# Design review: a minibinder against YhcF

The target was the GntR-family DNA-binding transcriptional regulator YhcF from Actinomycetes.

Target sequence: MNEDAGPIFRQVAAEIENAIVDGSLAEESQAPSSNELAAFHRINPATAAKGLNQLVADGVLTKRRGVGMFVATGAREQLLKRRRGEFADQYVRPLMTEAQKLGISAGELAAMIDDWTNQR

Starting binder sequence: SRLEQEFRNAFSRFHVFFNPAVLEARNLPENEKKILRLAREGVRISEKPVGEGAERFYEIVDEIRARVDNAPAAYGVIFDLGEEMKKILKKIN

Modelled complex:
């Protein structure tokens, strides 16, 4: 993990969210513990716990006392809906801004997208 | 069953730390490549109904055990989770 990419606890949370979104961590299954994350990433266990607790606060994980943290029912759909809602600002707006700087028209950009999708 | 659910919970934690992109690293030491290949086979076995391939899974954990002392500490997490899964499988059988 890289401190230059933002707070480590947010990067821990993002890793778990990505696993939920891509399907490798199923809903209602157990997430890694703060100690497992800390050992794997060589970070402070309290920092890993802060990341997991953020996900509990967001409703992405639920805590089962004495057992661990589990992916909340509906968490994947919640995360997908959020990311789709943010897609325009995070990806399309920067894309259009750079295209405008380079003189790439909307038609040229559409052709680039078509070329990418038809490439295989 | 409760034991089958415990196995699946341990598997979900094990699966998060599996990273197949690391297997594609050209400069990864051979011992680490062997650990990751064993872990990948362990994942494939664990995606089957609980208990299928248990004997091969036990061999995988033993081989990882033999290699983790000569690998970065992160691989110890993979071994520890494999051991937990092995212990649960033995309770089922």
């Amino acid at each position: 993990m890289n401190e230059d990419a933002g707070p480590i606890f947010r990067q821990v949370a993002a890793e778990i969210e990505n696993a939920i979104v891509d399907g490798s961590l199923a809903e209602e299954s157990q997430a890694p513990s703060s100690n497992e994350l800390a050992a794997f990433h060589r970070i402070n266990p309290a920092t890993a716990a802060k990341g997991l607790n953020q996900l509990v606060a967001d409703g992405v994980l639920t805590k089962r006392r004495g057992v661990g943290m589990f992916v909340a029912t509906g968490a994947r759909e919640q995360l997908l809906k959020r990311r789709r809602g943010e897609f325009a600002d995070q990806y399309v707006r920067p894309l259009m801004t750079e295209a405008q700087k380079l003189g790439i028209s909307a038609g040229e950009l559409a052709a680039m997208i078509d070329d990418w999708t038809n490439q295989r | 069953s409760r034991l089958e659910q415990e196995f699946r919970n341990a598997f979900s934690r094990f699966h998060v730390f599996f990273n197949p992109a690391v297997l594609e690293a050209r400069n990864l030491p051979e011992n680490e490549k062997k650990i990751l290949r064993l872990a990948r086979e362990g994942v494939r076995i664990s995606e089957k109904p609980v208990g299928e391939g248990a004997e091969r899974f036990y061999e995988i954990v033993d081989e990882i055990r033999a290699r983790v002392d000569n690998a970065p500490a992160a691989y110890g997490v993979i071994f520890d989770l494999g051991e937990e899964m092995k212990k649960i499988l033995k309770k089922i059988n």

All structures and effects on binding were predicted by a computer model, and none was measured.

## Round 1: A74K

The first replacement put lysine at Ala74, which sat in the binder's fourth helix against target Phe40. The modelled interface improved, and the variant became the current lead. Lys74 still rested on Phe40, while binder Val77 lost its contact with target Glu36. With no new partner for the lysine, these contacts did not explain the gain.

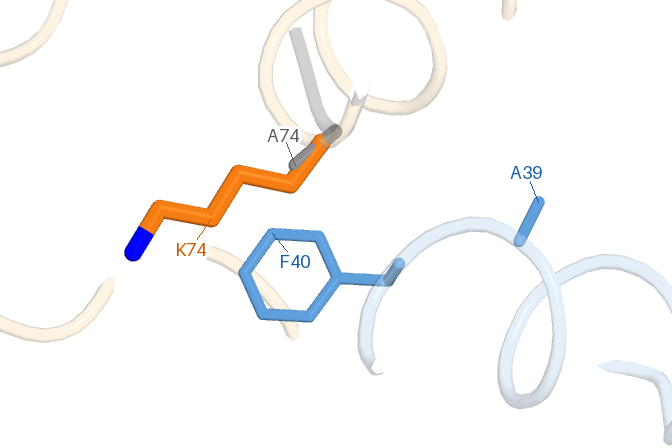
A74K beside target Ala39 and Phe40, with the old side chain in gray, the new one in orange and target residues in blue. In every panel, a dashed line is a polar contact in that particular model; the text counts only contacts that most of the models share.

## Round 2: L81M

Further along the fourth helix, binder Leu81, which only grazed target Glu36, was changed to methionine. The variant scored far below the current lead and was dropped. The model could no longer place the binder with confidence. So light a contact hardly accounted for this, although leucine's compact, branched shape may have mattered to the local fit.

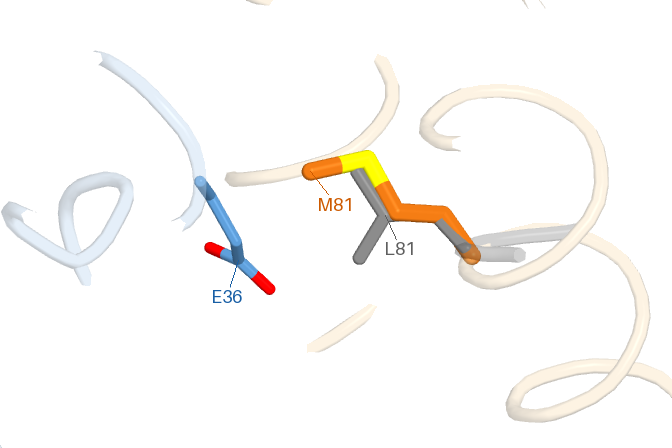
L81M beside target Glu36.

## Round 3: K74E

Glutamate reversed the charge of binder Lys74, which lay against target Phe40. The modelled interface deteriorated, so the lysine stayed. Glu74 kept the Phe40 contact and also reached target Arg42, forming a salt bridge. The contacts left the decline unexplained, and showed that an added charge pair need not give a better prediction.

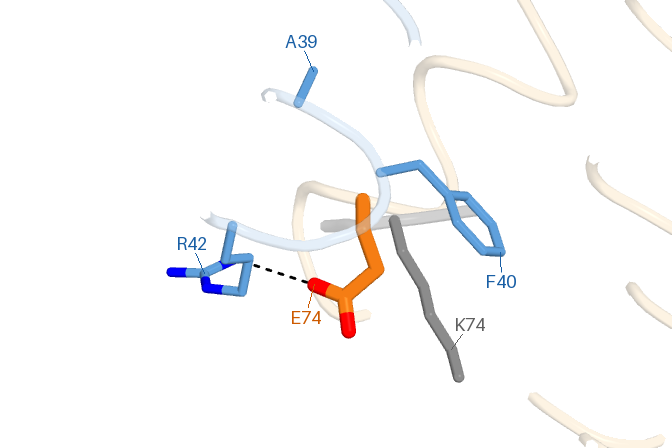
K74E with target Ala39, Phe40 and Arg42.

## Round 4: V16F

Val16, in the binder's first helix, touched target Leu25 and Pro32 and was replaced with phenylalanine. This design scored above the current lead and took its place, carrying A74K with it.

Phe16 gave up Leu25 but kept Pro32, and extended to target Glu15, Ile16, Ala19 and Leu37. Elsewhere, binder Ser12 gained a hydrogen bond to target Ser29, and binder Val77 and Leu81 settled against target Glu36. Binder His15 lost its packing and backbone hydrogen bond with target Ser24, and binder Ile78 left target Phe40. The ring probably filled a largely nonpolar pocket that valine was too short to occupy, outweighing those losses.

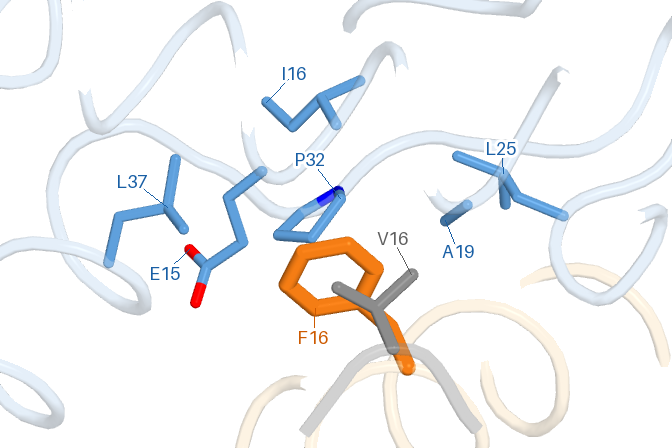
V16F among target Glu15, Ile16, Ala19, Leu25, Pro32 and Leu37.

## Round 5: K34E

Lys34, in the binder's second helix, had no lasting contact with the target and was changed to glutamate. The result was about level with the current lead, and the replacement was not adopted in this round. Glu34 found no partner on the target either, so the position was probably too remote for its charge to matter.

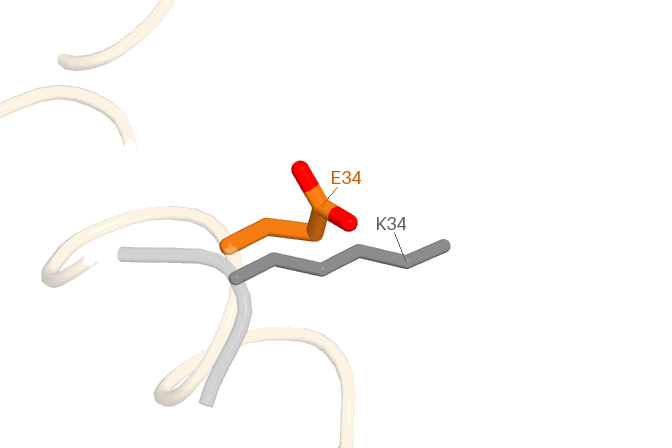
K34E, with no target residue near enough to be drawn.

## Round 6: V77A

Binder Val77, which met target Glu36, Ala39 and Phe40 from the fourth helix, was shortened to alanine. The modelled interface deteriorated sharply, and valine was retained. Ala77 only brushed Glu36 and Phe40, and binder Phe16 lost contact with target Leu37. Removing valine's methyl groups likely left a gap against the target helix and loosened the neighbouring packing.

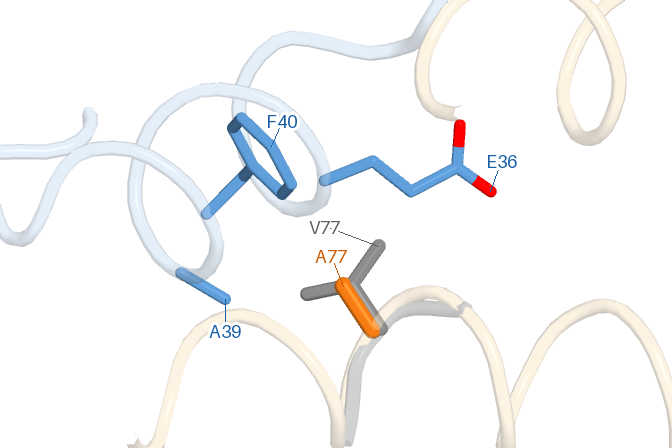
V77A facing target Glu36, Ala39 and Phe40.

## Round 7: F16Y, P20Q and K34E

This round changed binder Phe16 to tyrosine and Pro20 to glutamine in the first helix, and Lys34 to glutamate in the second. Phe16 had touched target Glu15, Ile16, Ala19, Pro32 and Leu37, whereas Pro20 and Lys34 had no regular partners on the target. The modelled interface improved, and all three replacements joined Lys74 in the current lead.

Tyr16 hydrogen-bonded to target Glu15 and kept the ring's packing, apart from exchanging Leu37 for Leu25. Gln20 reached target Glu15 and Phe40, and binder Ala21 also came against Phe40. Glu34 stayed out of the interface.

The tyrosine hydroxyl may have suited the pocket's polar edge, while removing proline may have eased the helix and allowed a longer side chain to reach across. K34E alone had been neutral, which pointed toward the other two replacements, but their contributions could not be separated.

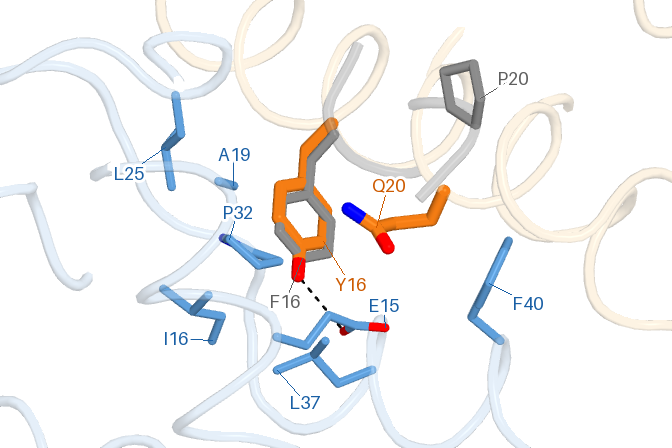
F16Y and P20Q with target Glu15, Ile16, Ala19, Leu25, Pro32, Leu37 and Phe40.

## Round 8: R13E

Glutamate replaced Arg13 in the binder's first helix. The arginine had lain along target Gln30, Ala31, Pro32 and Glu36, with a hydrogen bond to Gln30 and a salt bridge to Glu36. Scoring far below the current lead, the variant was discarded. No reliable arrangement of the complex emerged. The likely cause was that a shorter, negative side chain gave up arginine's interactions and faced a like charge at Glu36.

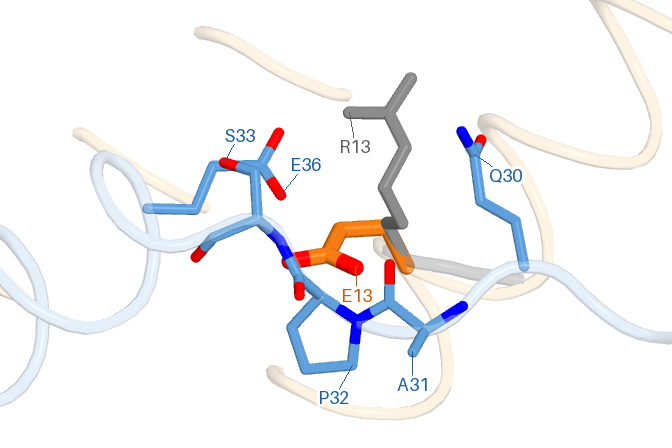
R13E laid onto the earlier design's pose, near target Gln30, Ala31, Pro32, Ser33 and Glu36.

## Round 9: R13D

Binder Arg13, the partner of target Gln30 and Glu36, was next changed to aspartate. The modelled interface deteriorated greatly, and arginine stayed. The binder took up a different pose, in which Asp13 formed a salt bridge with target Lys50. This suggested that an acid was poorly suited to the original site, and the new pairing did not compensate.

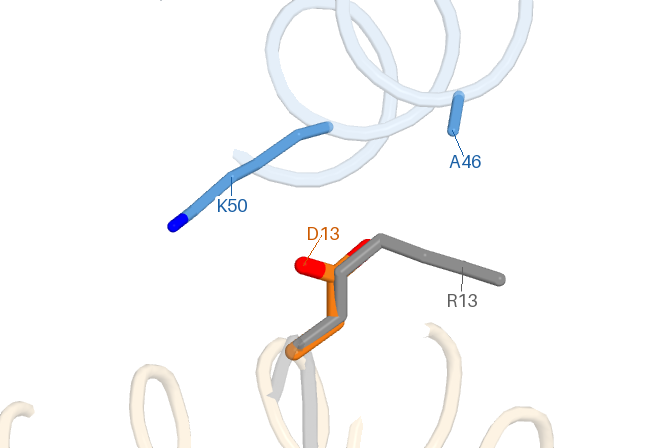
R13D near target Ala46 and Lys50, with the old binder laid onto the new pose.

## Round 10: L81Y

Tyrosine was tried at Leu81 in the binder's fourth helix, where the leucine now rested against target Glu36. The design scored far below the current lead and was set aside. Tyr81 kept that contact and added a hydrogen bond to Glu36, but binder Arg13 lost its packing against target Ala31, Pro32 and Glu36. The bulky ring probably disturbed the arginine's seating, at a cost greater than the hydrogen bond could repay.

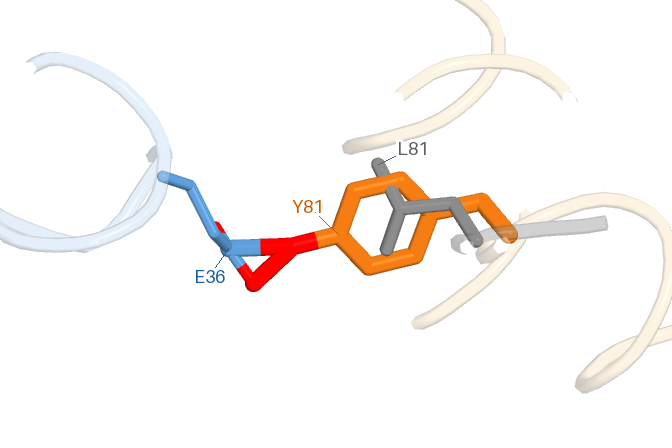
L81Y next to target Glu36.

## Round 11: F17L

Phe17, in the binder's first helix, lay against target Pro32, Glu36, Leu37 and Phe40 and was replaced with leucine. The modelled interface was essentially unchanged, and the current lead kept phenylalanine. Leu17 held on to Pro32 and Phe40 only. A smaller hydrophobic side chain apparently covered the most useful part of this patch.

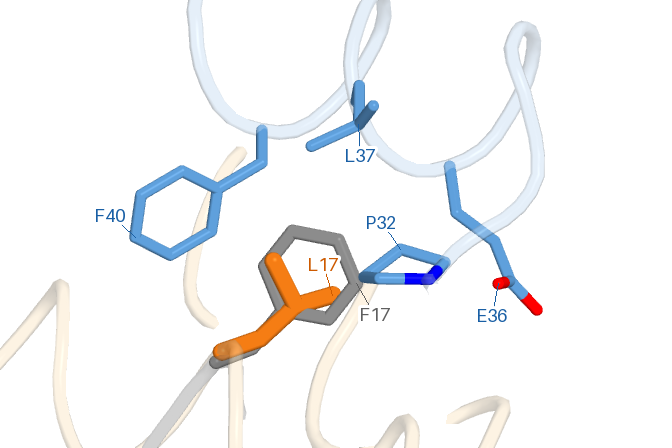
F17L with target Pro32, Glu36, Leu37 and Phe40.

## Round 12: R13N, F17D and Q20R

In the binder's first helix, Arg13 became asparagine, Phe17 aspartate and Gln20 arginine. On the target, Arg13 had engaged Gln30 through Pro32 and Glu36; Phe17 had covered Pro32, Glu36, Leu37 and Phe40; and Gln20 had touched Glu15 and Phe40. The combination scored far below the current lead, and none of it was kept.

The binder's placement became uncertain. Losing the salt bridge and putting a charge on a hydrophobic patch were both plausible causes, but no single replacement could be blamed.

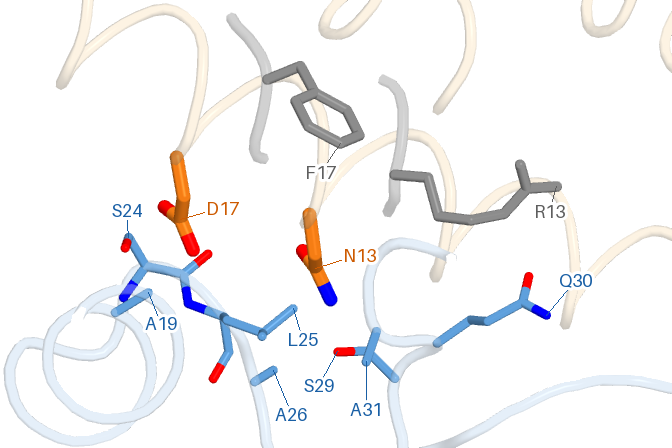
R13N and F17D laid onto the earlier design's pose, with target Ala19, Ser24, Leu25, Ala26, Ser29, Gln30 and Ala31.

## Round 13: K74A

Binder Lys74, still against target Phe40, was returned to the starting alanine. The variant scored about the same as the current lead, which stayed in place. Ala74 touched Phe40 as well. Lysine's advantage in round 1 therefore seemed to depend on context, perhaps fading once the first helix had become better engaged.

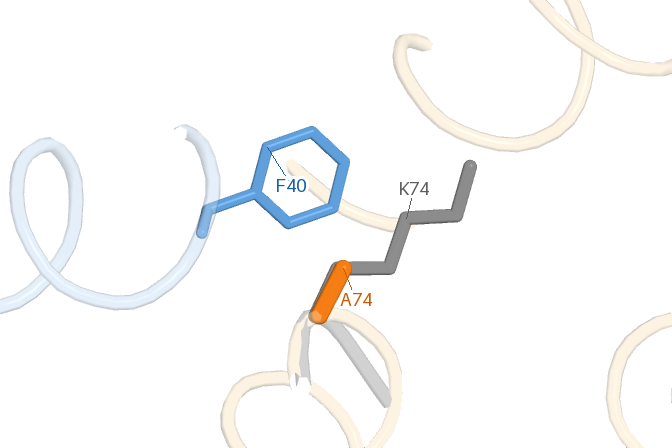
K74A beside target Phe40.

## Round 14: R13K, A21D and K74M

Lysine replaced binder Arg13, which had bonded to target Gln30 and Glu36. Aspartate and methionine respectively replaced binder Ala21 and Lys74, both of which had touched target Phe40. The modelled interface deteriorated, and the set was not carried forward.

Lys13 preserved the packing and the salt bridge but lacked the hydrogen bond to Gln30. Asp21 made no stable contact, Met74 stayed on Phe40, and binder Val22 and Leu23 moved against that ring. Binder Tyr16 lost target Leu25, while binder Val77 and Leu81 lost target Glu36. The missing hydrogen bond or the acid near Phe40 may have contributed, but the replacements were not tested separately.

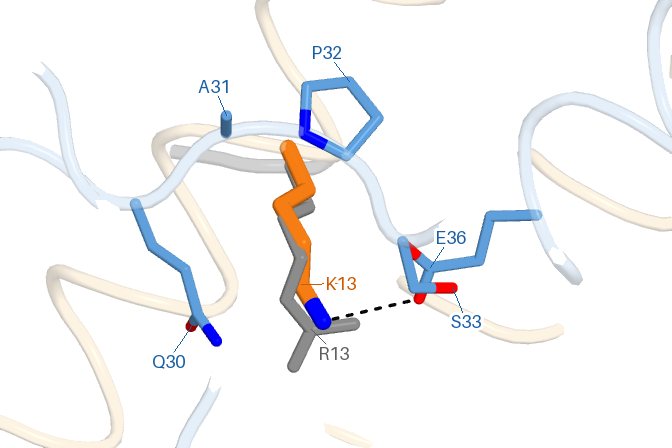
R13K with target Gln30, Ala31, Pro32, Ser33 and Glu36.

## Round 15: E24S

Glu24, in the binder's first helix, sat near the like charge of target Glu15 and was changed to serine. This made little difference to the modelled interface, so glutamate remained. Ser24 removed the close pairing of acids without making a steady contact of its own. Any repulsion had probably been weak, as is common where water can screen the charges.

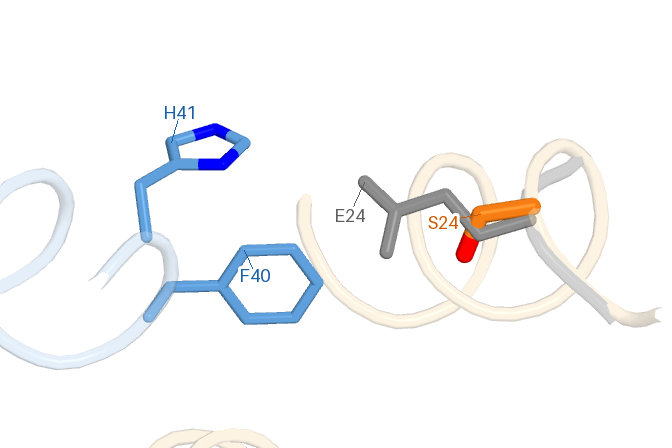
E24S with target Phe40 and His41.

## Round 16: S12E

Glutamate took the place of Ser12 in the binder's first helix, which had hydrogen-bonded to target Ser29 and the backbone of target Gln30. The design scored on a par with the current lead and did not displace it. Glu12 kept the backbone bond and lay against Ser29 without bonding to it. Preserving the link to Gln30 may have been sufficient.

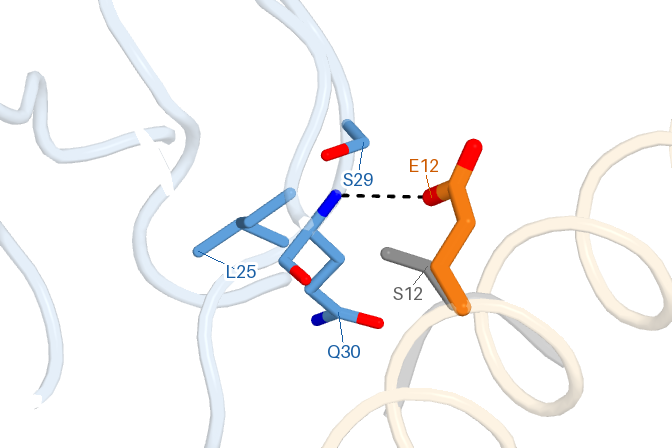
S12E near target Leu25, Ser29 and Gln30.

## Round 17: Y16R

Binder Tyr16 was replaced with arginine. Its ring had sat among target Glu15, Ile16, Ala19, Leu25 and Pro32, with a hydrogen bond to Glu15. The modelled interface deteriorated severely, and tyrosine was kept. The model found no dependable way to dock the variant. Although arginine could in principle pair with Glu15, the mostly nonpolar pocket was probably a poor place to bury its charge.

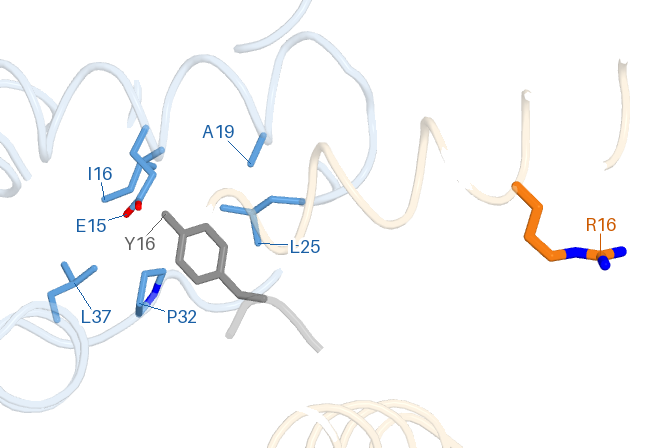
Y16R laid onto the earlier design's pose, among target Glu15, Ile16, Ala19, Leu25, Pro32 and Leu37.

## Round 18: F17M

Methionine was tried at binder Phe17, which had covered target Pro32, Glu36, Leu37 and Phe40. The modelled interface held roughly steady, leaving the current lead as it was. Met17 reached the same residues, and binder Glu24 gained a contact with target Phe40. Together with F17L, this suggested that the position needed hydrophobic bulk more than an aromatic ring.

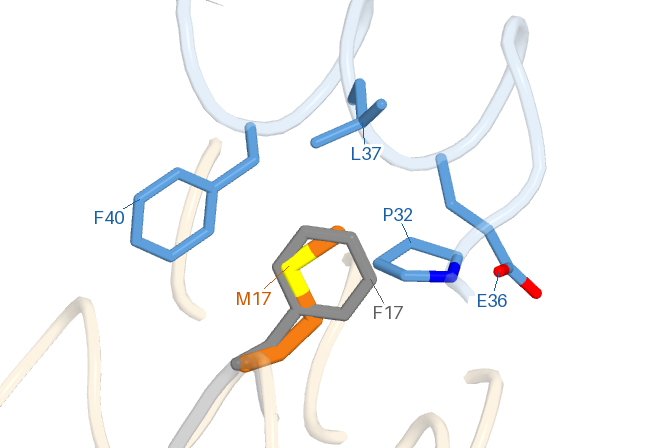
F17M against target Pro32, Glu36, Leu37 and Phe40.

## Round 19: Y16L, F17M and A21L

Binder Tyr16 and Ala21 both became leucine, and Phe17 became methionine. Tyr16 had filled the pocket beside target Glu15, Phe17 had spanned the patch between target Pro32 and Phe40, and Ala21 had touched Phe40. The variant scored below the current lead and was not retained.

Leu16 reached only target Leu25 and Pro32, as the starting valine had. Met17 touched target Pro32, Leu37 and Phe40, while Leu21 stayed on Phe40 and binder Glu24 joined it there. Since F17M alone had been neutral, the loss of tyrosine's packing and hydrogen bond was a likely cause, though an effect of A21L or of the combination could not be excluded.

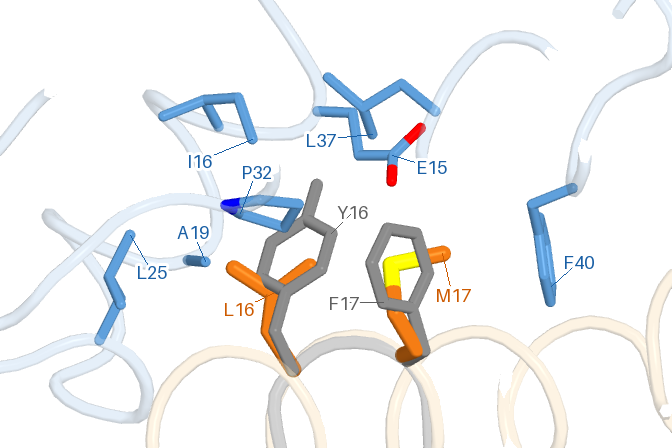
Y16L and F17M with target Glu15, Ile16, Ala19, Leu25, Pro32, Leu37 and Phe40.

## The final design: V16Y, P20Q, K34E and A74K

The best design overall came from round 7. It scored far above the starting binder, and its interface was predicted with confidence.

Final binder sequence: SRLEQEFRNAFSRFHYFFNQAVLEARNLPENEKEILRLAREGVRISEKPVGEGAERFYEIVDEIRARVDNAPAKYGVIFDLGEEMKKILKKIN

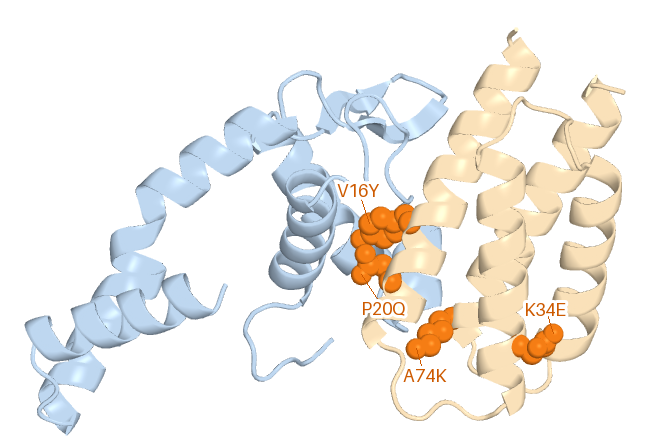
The whole final complex, with the target in pale blue, the binder in pale orange and the side chains that differ from the start as orange spheres.

## What the predictions favored

The predictions favored a binder anchored by positions 13, 16 and 17 of its first helix and supported by positions 77 and 81 of its fourth. Arginine was preferred at 13, where it joined a hydrogen bond to target Gln30 with a salt bridge to target Glu36. Position 16 did best with an aromatic ring reaching target Ile16 and Ala19, and tyrosine there also bonded to target Glu15. Position 17 accepted phenylalanine, leucine or methionine against target Pro32 and Phe40. Valine at 77 and leucine at 81 were strongly preferred to the alternatives tried.

Binder positions 12, 24 and 34 tolerated the single replacements tested, and position 74 accepted lysine or alanine in the final design. Binder Gln20 and Ala21 added cover over target Phe40, although their individual value was never established.

The predictions argued against acids at binder positions 13 and 74, arginine at 16, trimming 77 to alanine, and methionine or tyrosine at 81. New salt bridges and hydrogen bonds appeared in several designs that scored below the current lead. The modelled interface was best served by filling the target's nonpolar surface around Pro32 and Phe40 while leaving binder Arg13 undisturbed.